Notes on an antibody Fv against a thioredoxin family protein

The target is a thioredoxin family protein from Actinomycetota.

Target sequence: MRIDLLHVADCPNLVVSRDRVVMALGRAGAAATVHEREVTTPEEAERSGMSGSPTILIDGLDPFRGAGPSLTCRLYRSGDTVEGAPPLDALIEAFTR

Starting antibody, the first template: VH: EVQLQESGPGLVKPSETLSLTCTVSGDSSKFNPWNWIRQPPGRALEWMGYIFLKSYTVYSLSLRSRITISRDTSKNQYSLRLSSVTAADTAMYYCALLVYGDRLFYYWGQGTTVTVSS VL: DIVLTQSPSSLSASVGDRVTITCRASESISDAFNDYLHWFQQKPGKAPKLLIYLADLLQSGVPSRFSGSGSGTDFTLTISSLQPEDFATYYCQQEFSGVFTFGQGTKLEIK

Predicted structure:
């Protein structure tokens, strides 16, 4: 399984997102290669499928069907809270399918 | 608290370049996109574009060929240049800060009116 | 492009009334996590003020008589008991796919 972690330069949510990807892979018992890719232009966001920073791709597909190309923060809502990194439980679920 | 103030000429001649500056105080984050949004008289708001980090720019499709947004972080300023203006560019111009962590336009300047006329 | 159509374009109401304003998107503006629809209030000569974000989350400092609902293409702003300061123009705004568009506005006037 290939995981791409797409982000903008100096994304404030990159460290949290990376840590959650590693944790979720361990919890799911999944083996994967993780590749971080910096995206710098709207055209690159469109070509890569980055729908805000950070975006996770599993074998080239966005498991969360992002809102379309964007260089801004990607929002991950859970109930009444909104954060800029994928929720751990959502990642575990995505990696176990 | 974050405050934004637009400045620049209120009158611009057709075919010339509209040039505005926004001065920002109280914003300590380099991750917040700095936006220009305009509103023609009696009409809807129109997002024009933003600058993000040092030089990442995103422009609306309709303005992409005529617009430049730039940032001078040493002065806490960013600017708008819109070339080849026509009467259709007459509007109230706002600078606005998109808060990166939640992508909301929470902070707006008071606006400055620009009239394009001979 | 995603077009937001607000309804009604204007309405008259009295202090204490319950008011409902709708916003319809030309295509879905929701993904797995979010409904990318926000509501703003604008008074004459003033910049817009954020009221509701992500369809139904109340911005800090906004009175609880304001509420939002909806998902996909159909969204509603509700003011449960109108106050004198609520007479303004209301805009919905979407941010799906990194392009920001606004509805045409709903002018709320005192009856």
């Amino acid at each position: 399984m290939r995981i791409d972690l797409l982000h903008v330069a100096d994304c404030p949510n990159l460290v949290v997102s990376r840590d959650r990807v590693v944790m979720a892979l361990g919890r799911a018992g999944a083996a994967a290669t993780v590749h971080e890719r910096e995206v710098t232009t709207p055209e690159e966001a469109e070509r890569s499928g980055m729908s805000g920073s950070p975006t996770i791709l599993i074998d080239g597909l966005d498991p969360f069907r992002g809102a379309g190309p964007s260089l801004t923060c990607r929002l991950y809502r859970s109930g009444d809270t909104v954060e800029g990194a994928p929720p751990l439980d959502a990642l575990i679920e995505a990696f176990t399918r | 608290e974050v405050q934004l103030q637009e400045s620049g000429p209120g009158l611009v001649k057709p075919s010339e370049t509209l040039s505005l500056t926004c001065t920002v105080s109280g914003d300590s984050s380099k991750f917040n996109p700095w936006n220009w949004i305009r509103q023609p008289p009696g009409r809807a708001l129109e997002w024009m574009g933003y600058i993000f980090l040092k030089s990442y720019t995103v422009y609306s499709l309709s303005l992409r060929s005529r617009i430049t947004i730039s940032r001078d972080t040493s002065k806490n300023q960013y600017s708008l240049r819109l070339s080849s203006v026509t009467a259709a560019d007459t509007a109230m111009y706002y600078c606005a800060l998109l808060v990166y962590g939640d992508r909301l336009f929470y902070y707006w300047g008071q606006g400055t009116t620009v009239t394009v006329s001979s | 492009d995603i077009v937001l159509t607000q309804s009604p374009s204007s309405l008259s109401a009295s202090v204490g009334d319950r008011v409902t304003i709708t916003c319809r998107a030309s295509e879905s503006i929701s993904d797995a996590f979010n409904d990318y629809l926000h509501w703003f209030q604008q008074k004459p000569g003033k910049a817009p003020k954020l009221l509701i974000y992500l369809a139904d989350l109340l911005q800090s400092g906004v009175p609880s008589r304001f509420s939002g609902s909806g998902s996909g293409t159909d969204f509603t702003l509700t003011i449960s008991s109108l106050q004198p300061e609520d007479f303004a123009t209301y805009y919905c705004q979407q941010e799906f796919s990194g392009v920001f568009t606004f509805g045409q506005g709903t002018k709320l006037e005192i009856k």

Every structure and every binding outcome in these notes was computed; none was measured. Residues are numbered sequentially along each chain.

1. The first mutant carried P to N at position 33 of the heavy chain, in CDR-H1. In the template, P33 only grazed target T72. The swap was predicted to leave the binder's hold on the target about as it was, and the template kept P33. N33 grazed T72 in the same way. Around it, the modelled salt bridge to target D10 passed from heavy-chain K30 to K54, and F31 shifted from D10 toward C73. The likely reason for the small effect is that this side chain had little contact to lose, and its polar replacement found none to add.

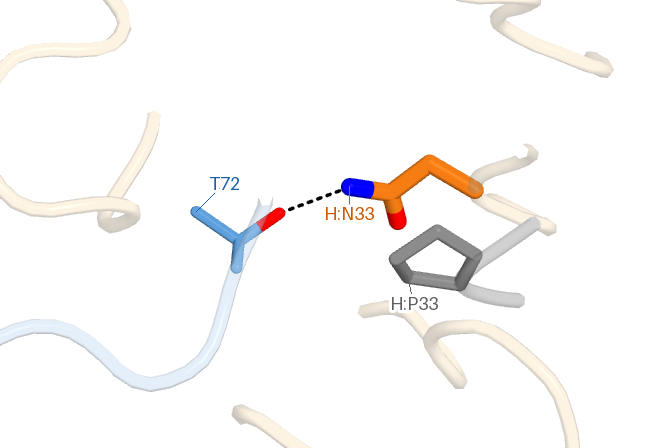
Close-up of heavy-chain P33N with target T72; the old side chain is gray, the new one orange and the target blue. Each close-up shows one of several predicted models, with close polar atoms joined by dashes; the text counts only contacts that most of the models share.

2. This mutant paired F to N at position 31 of the heavy chain (CDR-H1) with E to D at position 95 of the light chain (CDR-L3). F31 had lain against target D10 and P12, while E95 made slight contact with L75. Binding-wise, the double mutant was predicted to be severely impaired, so neither swap was kept. The model gave no reliable placement for either new residue, so no new contacts can be read. Asparagine lacks the aromatic ring that F31 had set against P12, which may have contributed, but the two swaps were not separated.

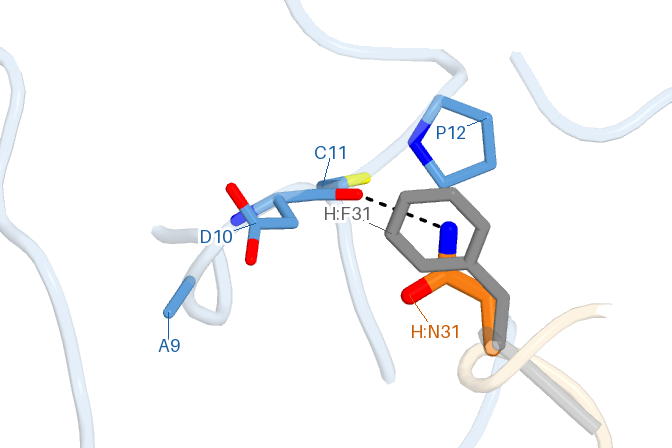
Close-up of heavy-chain F31N with target A9, D10, C11 and P12.

3. Two heavy-chain swaps came next: Y to L at position 56 (CDR-H2) and Y to S at position 100 (CDR-H3). Y56 had rested on target T40, and Y100 on P12 and C73. With both in place, affinity for the target was predicted to decrease greatly, and the template stayed unchanged. Neither L56 nor S100 was placed with confidence. Both swaps removed an aromatic ring, and serine is also much smaller than tyrosine, so lost contact surface is a plausible cause. How much each contributed is unknown.

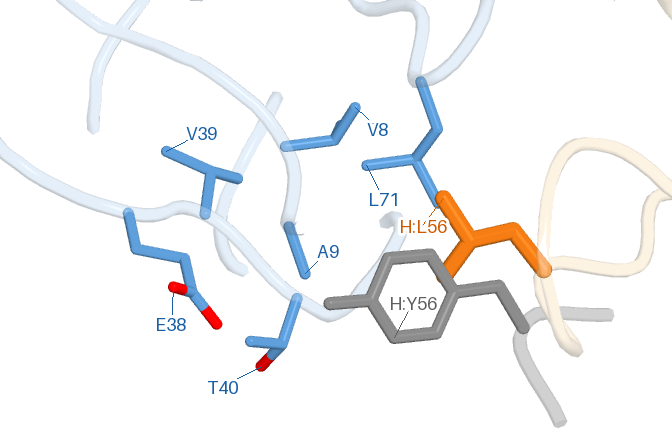
Close-up of heavy-chain Y56L with target V8, A9, E38, V39, T40 and L71.

4. Here Y to W at position 56 of the heavy chain was joined by G to A at position 98 of the light chain (CDR-L3). Y56 touched target T40; G98 lightly met P69 and S70. Together the swaps were predicted to render the binder less sticky toward the target, and both were dropped. W56 lay against P42 and L71 instead of T40, and A98 kept only its light touch on P69. The contacts don't settle why the pair lost ground, since the tryptophan still had nonpolar neighbors.

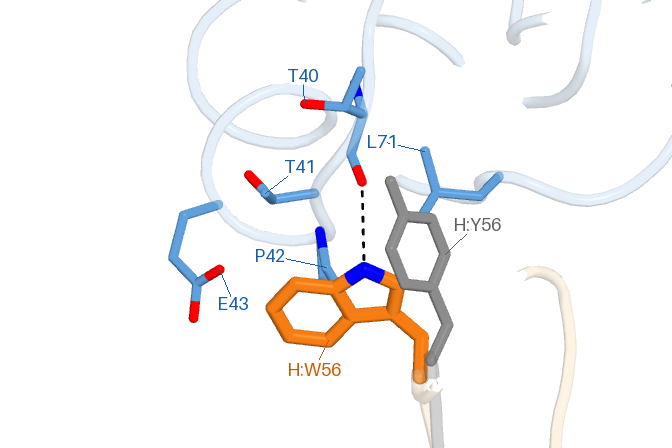
Close-up of heavy-chain Y56W with target T40, T41, P42, E43 and L71, the old binder laid onto the new pose.

5. This mutant had a single swap, F to R at position 33 of the light chain, in CDR-L1. F33 had been surrounded by target F64, Y76, P87 and A90. Predicted binding after the swap was far worse than that of the template, which therefore kept F33. R33 had no dependable modelled position. Because nothing else changed, the loss belongs to this swap. The probable reason is that a charged side chain suits this largely nonpolar, partly aromatic patch poorly.

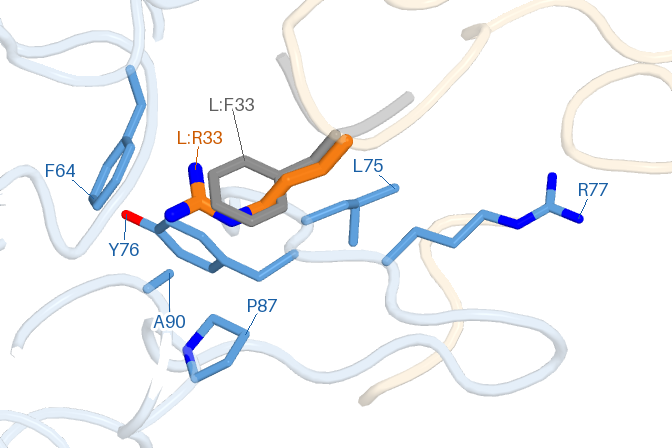
Close-up of light-chain F33R with target F64, L75, Y76, R77, P87 and A90, the mutant laid onto the earlier pose.

6. The next swap was D to K at position 102 of the heavy chain, in CDR-H3, which reversed the side chain's charge. D102 had made only glancing contact with target L75. Under this swap, binding to the target was predicted to be better, and K102 was carried forward into a new template. The modelled gain was a hydrogen bond between the backbone of K102 and the backbone of target V82. As that bond doesn't involve the lysine side chain, the contacts don't show what the new charge itself contributed.

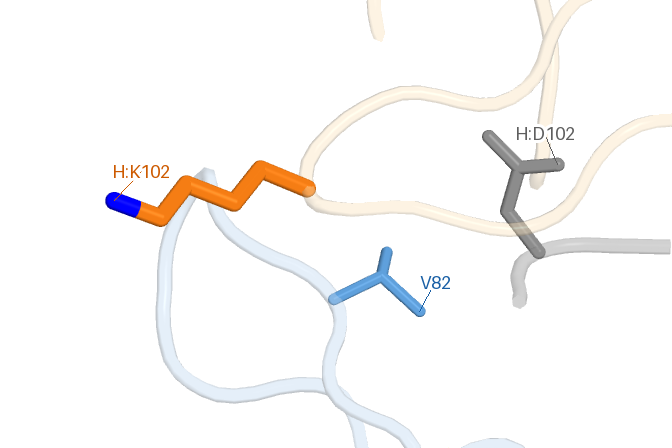
Close-up of heavy-chain D102K with target V82, the old binder laid onto the new pose.

7. L to I at position 57 of the light chain (CDR-L2) was tried alone. L57 had lain along target R77 and D80. The swap was predicted to leave the binder's hold on the target looser than the template's, and L57 stayed. I57 touched the same R77 and D80, so the list of contacts doesn't explain the drop. The two side chains are equal in size and nonpolar character and differ only in branching, so shape may matter here.

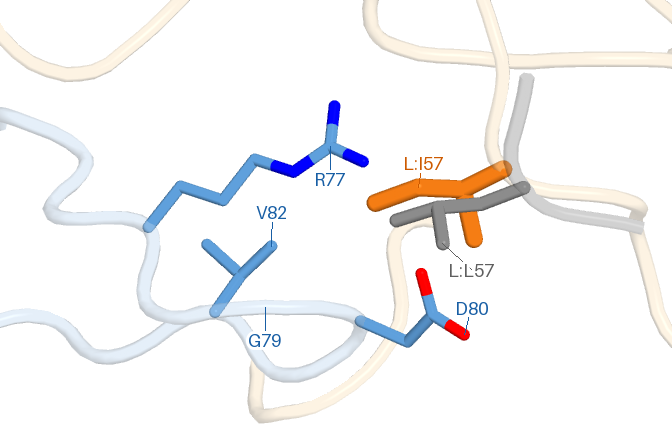
Close-up of light-chain L57I with target R77, G79, D80 and V82.

8. Two CDR-L2 swaps on the light chain were made together: L to I at position 54 and D to G at position 56. Both old residues served target R77, L54 through a hydrogen bond from its own backbone and D56 through a salt bridge. Binding-wise, this mutant was predicted to be badly impaired, and the template kept both originals. Neither new residue was confidently placed. Glycine has no charged side chain with which to answer R77, a likely part of the loss, though the share due to I54 can't be told.

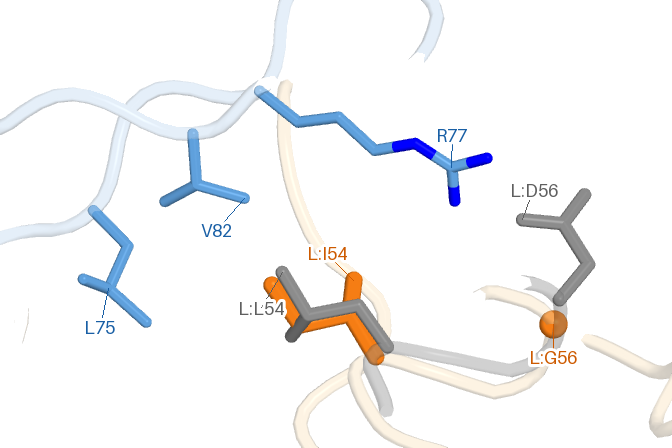
Close-up of light-chain L54I and D56G with target L75, R77 and V82.

9. Y to R at position 100 of the heavy chain (CDR-H3) was combined with Y to L at position 36 of the light chain (CDR-L1). In the template, Y100 now lay against target C73 and L75, and Y36 just reached L75. Affinity for the target was predicted to increase, and both swaps entered the new template. The R100 side chain formed a hydrogen bond to the backbone of C73 while still resting on L75; L36 lightly touched A67 and L75. The added polar bond may have helped, but the pair was never split.

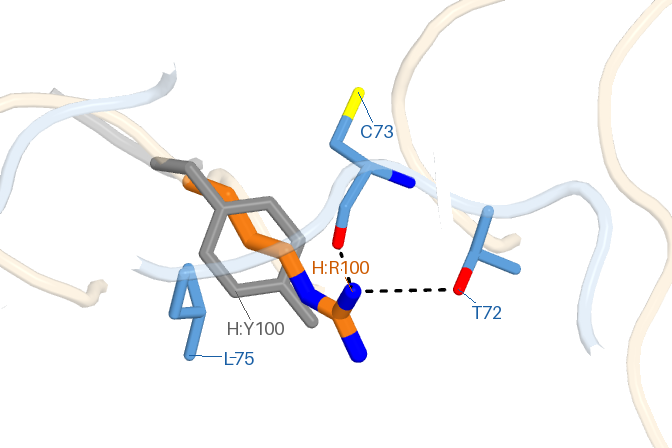
Close-up of heavy-chain Y100R with target T72, C73 and L75.

10. F to M at position 100 of the light chain, in CDR-L3, was a lone swap. F100 had no lasting contact with the target. The change was predicted to render the binder no more or less sticky toward the target, and F100 remained. M100 made no lasting contact either, which probably accounts for the lack of effect.

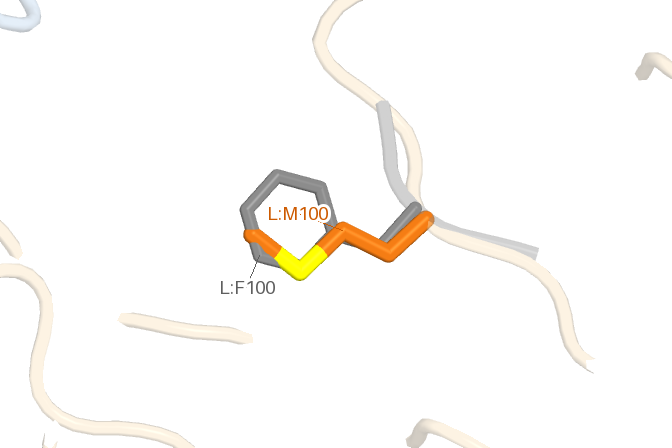
Close-up of light-chain F100M, with no target residue near enough to be drawn.

11. This mutant joined F to H at position 52 of the heavy chain (CDR-H2) with F to L at position 96 of the light chain (CDR-L3). F52 had covered target L71, T72 and C73, and F96 had sat on A67. Predicted binding after the two swaps was worse than that of the template, and neither was kept. The H52 side chain gained a hydrogen bond to the backbone of L71 and still met T72, but its contact with C73 was gone. L96 stayed on A67. The smaller, more polar histidine may have given up useful nonpolar contact, though L96 can't be cleared.

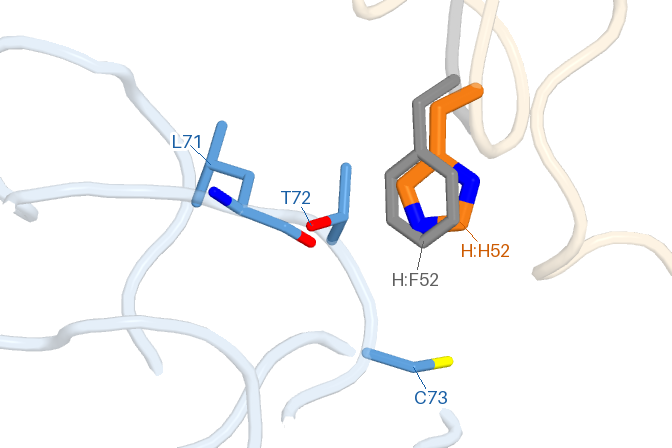
Close-up of heavy-chain F52H with target L71, T72 and C73.

12. Three swaps came together: F to G at position 31 and F to T at position 52 of the heavy chain, and E to F at position 95 of the light chain. F31 had touched target D10, C11 and P12; F52 had touched L71, T72 and C73; E95 had brushed L75. Under this combination, binding to the target was predicted to be far worse, and the template was unchanged. G31 and F95 held no lasting contact, and T52 kept only L71. Elsewhere, the K30 salt bridge to D10 and the R100 bond to C73 vanished. Removing two aromatic side chains probably stripped away much of the nonpolar contact, but the damage can't be divided among the swaps.

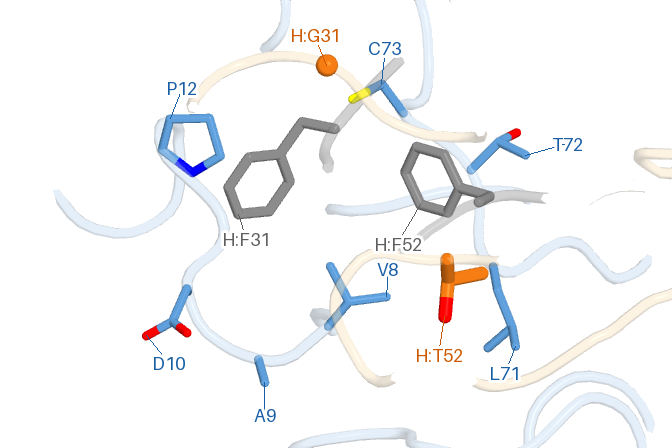
Close-up of heavy-chain F31G and F52T with target V8, A9, D10, P12, L71, T72 and C73.

13. Two heavy-chain swaps followed, F to H at position 31 and Y to F at position 56. F31 still lay on target D10, C11 and P12; Y56 lay on P42 and L71, and its side chain also bonded to the backbone of L71. Together they were predicted to leave the binder's hold on the target much looser, and both were rejected. H31 kept only D10. F56 kept P42 and L71 but, having no hydroxyl, lost the hydrogen bond. Either change could have hurt, and their effects were not separated.

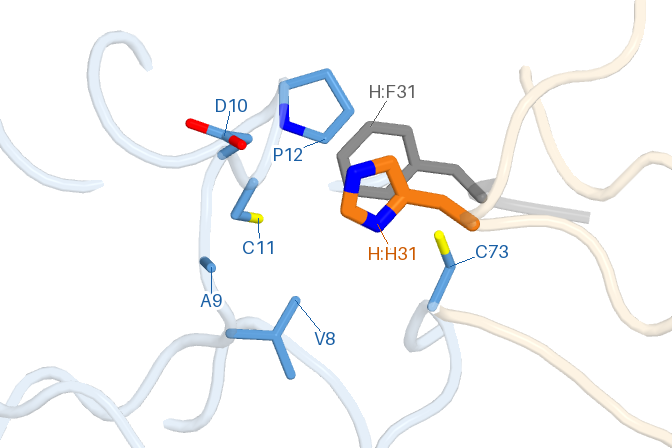
Close-up of heavy-chain F31H with target V8, A9, D10, C11, P12 and C73.

14. F to Y at position 96 of the light chain was tested alone. F96 rested on target A67. Binding-wise, the mutant was predicted to be essentially unchanged, and the template kept F96. Y96 rested on A67 as well. The likely reason is that tyrosine retains the aromatic ring, while its added hydroxyl found no recorded partner.

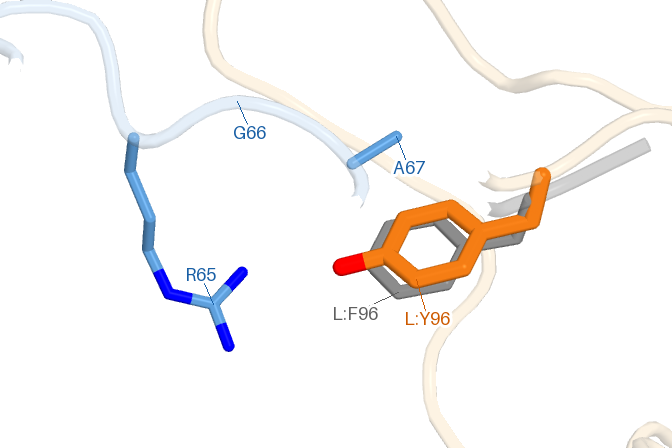
Close-up of light-chain F96Y with target R65, G66 and A67.

15. This mutant held three swaps: P to L at position 33 and L to I at position 104 of the heavy chain, and A to S at position 32 of the light chain. P33 had no lasting contact, L104 skimmed target L75, and A32 sat on F64. Affinity for the target was predicted to increase greatly, and all three were carried forward. L33 now lay on T72, and I104 still skimmed L75. S32 met F64 and R65, with hydrogen bonds to the backbone of R65 from both its side chain and its own backbone. Neighboring D31 of the light chain reached G66, although the K102 backbone bond to V82 was lost. The new serine bonds are a plausible source of the gain, but no single swap can claim it.

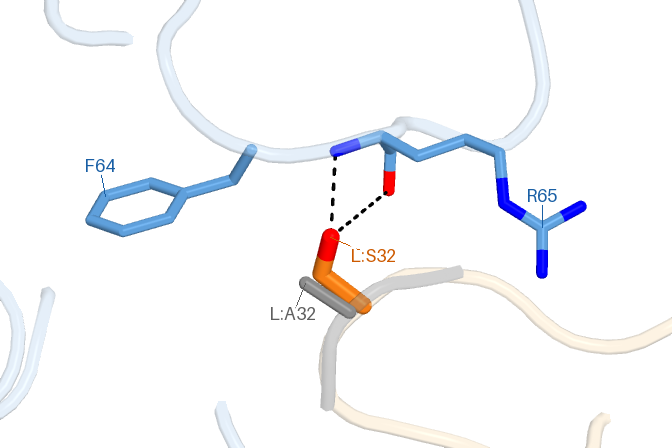
Close-up of light-chain A32S with target F64 and R65.

16. The last mutant had D to W at position 31 of the light chain, in CDR-L1. D31 had been lying against target G66. The swap was predicted to render the binder far less sticky toward the target, and D31 stayed. W31 received no trustworthy position. The loss is due to this swap alone, and the large, uncharged tryptophan may simply not fit where the small aspartate did.

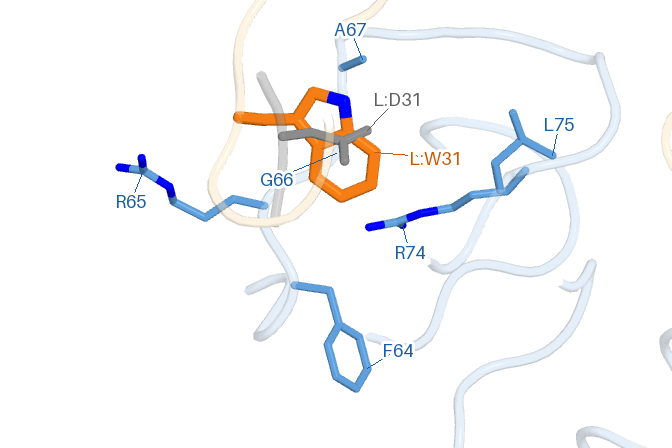
Close-up of light-chain D31W with target F64, R65, G66, A67, R74 and L75.

The template left after trial 15 was the overall best, predicted to bind far better than the starting antibody. It carried P33L, Y100R, D102K and L104I in the heavy chain and A32S and Y36L in the light chain.

Final antibody: VH: EVQLQESGPGLVKPSETLSLTCTVSGDSSKFNLWNWIRQPPGRALEWMGYIFLKSYTVYSLSLRSRITISRDTSKNQYSLRLSSVTAADTAMYYCALLVRGKRIFYYWGQGTTVTVSS VL: DIVLTQSPSSLSASVGDRVTITCRASESISDSFNDLLHWFQQKPGKAPKLLIYLADLLQSGVPSRFSGSGSGTDFTLTISSLQPEDFATYYCQQEFSGVFTFGQGTKLEIK

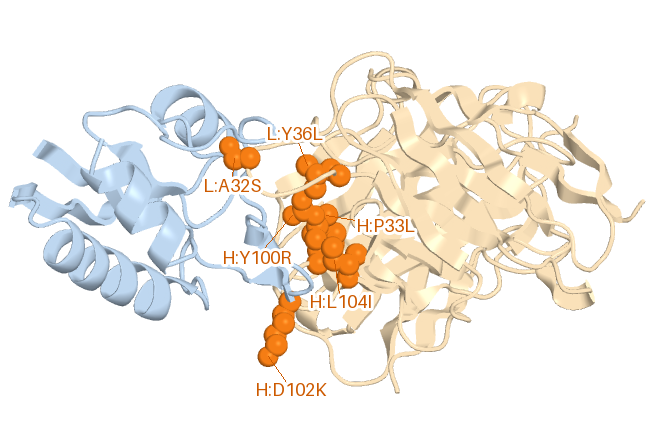
The whole final complex, target pale blue and binder pale orange, with the side chains that differ from the start as orange spheres.

What this target wants from a binder, as far as the predictions go, is nonpolar and aromatic cover combined with a few well-placed polar bonds. In the light chain, the clearest need is an aromatic, uncharged residue at F33, against target F64, Y76, P87 and A90. L57 is favored over isoleucine, and D31 over tryptophan. D56 offers a negative charge to target R77 and is best kept, though it was only tested along with L54. Position 96 accepts phenylalanine or tyrosine; leucine there remains in doubt.

In the heavy chain, the predictions favor keeping F31 near D10 and P12, F52 over L71 and T72, and Y56 by P42 and L71. Every replacement tried at these positions ranked lower, but always with companion swaps. Lysine at position 102 was favored on its own. R100, L33 and light-chain S32 arrived in successful combinations, so their separate worth is unproven; R100 and S32 do suggest that side chains able to bond with the exposed backbone of C73 and R65 are useful. What to avoid is a charge in the F33 pocket, bulk at light-chain D31, and the loss of several aromatic contacts at once.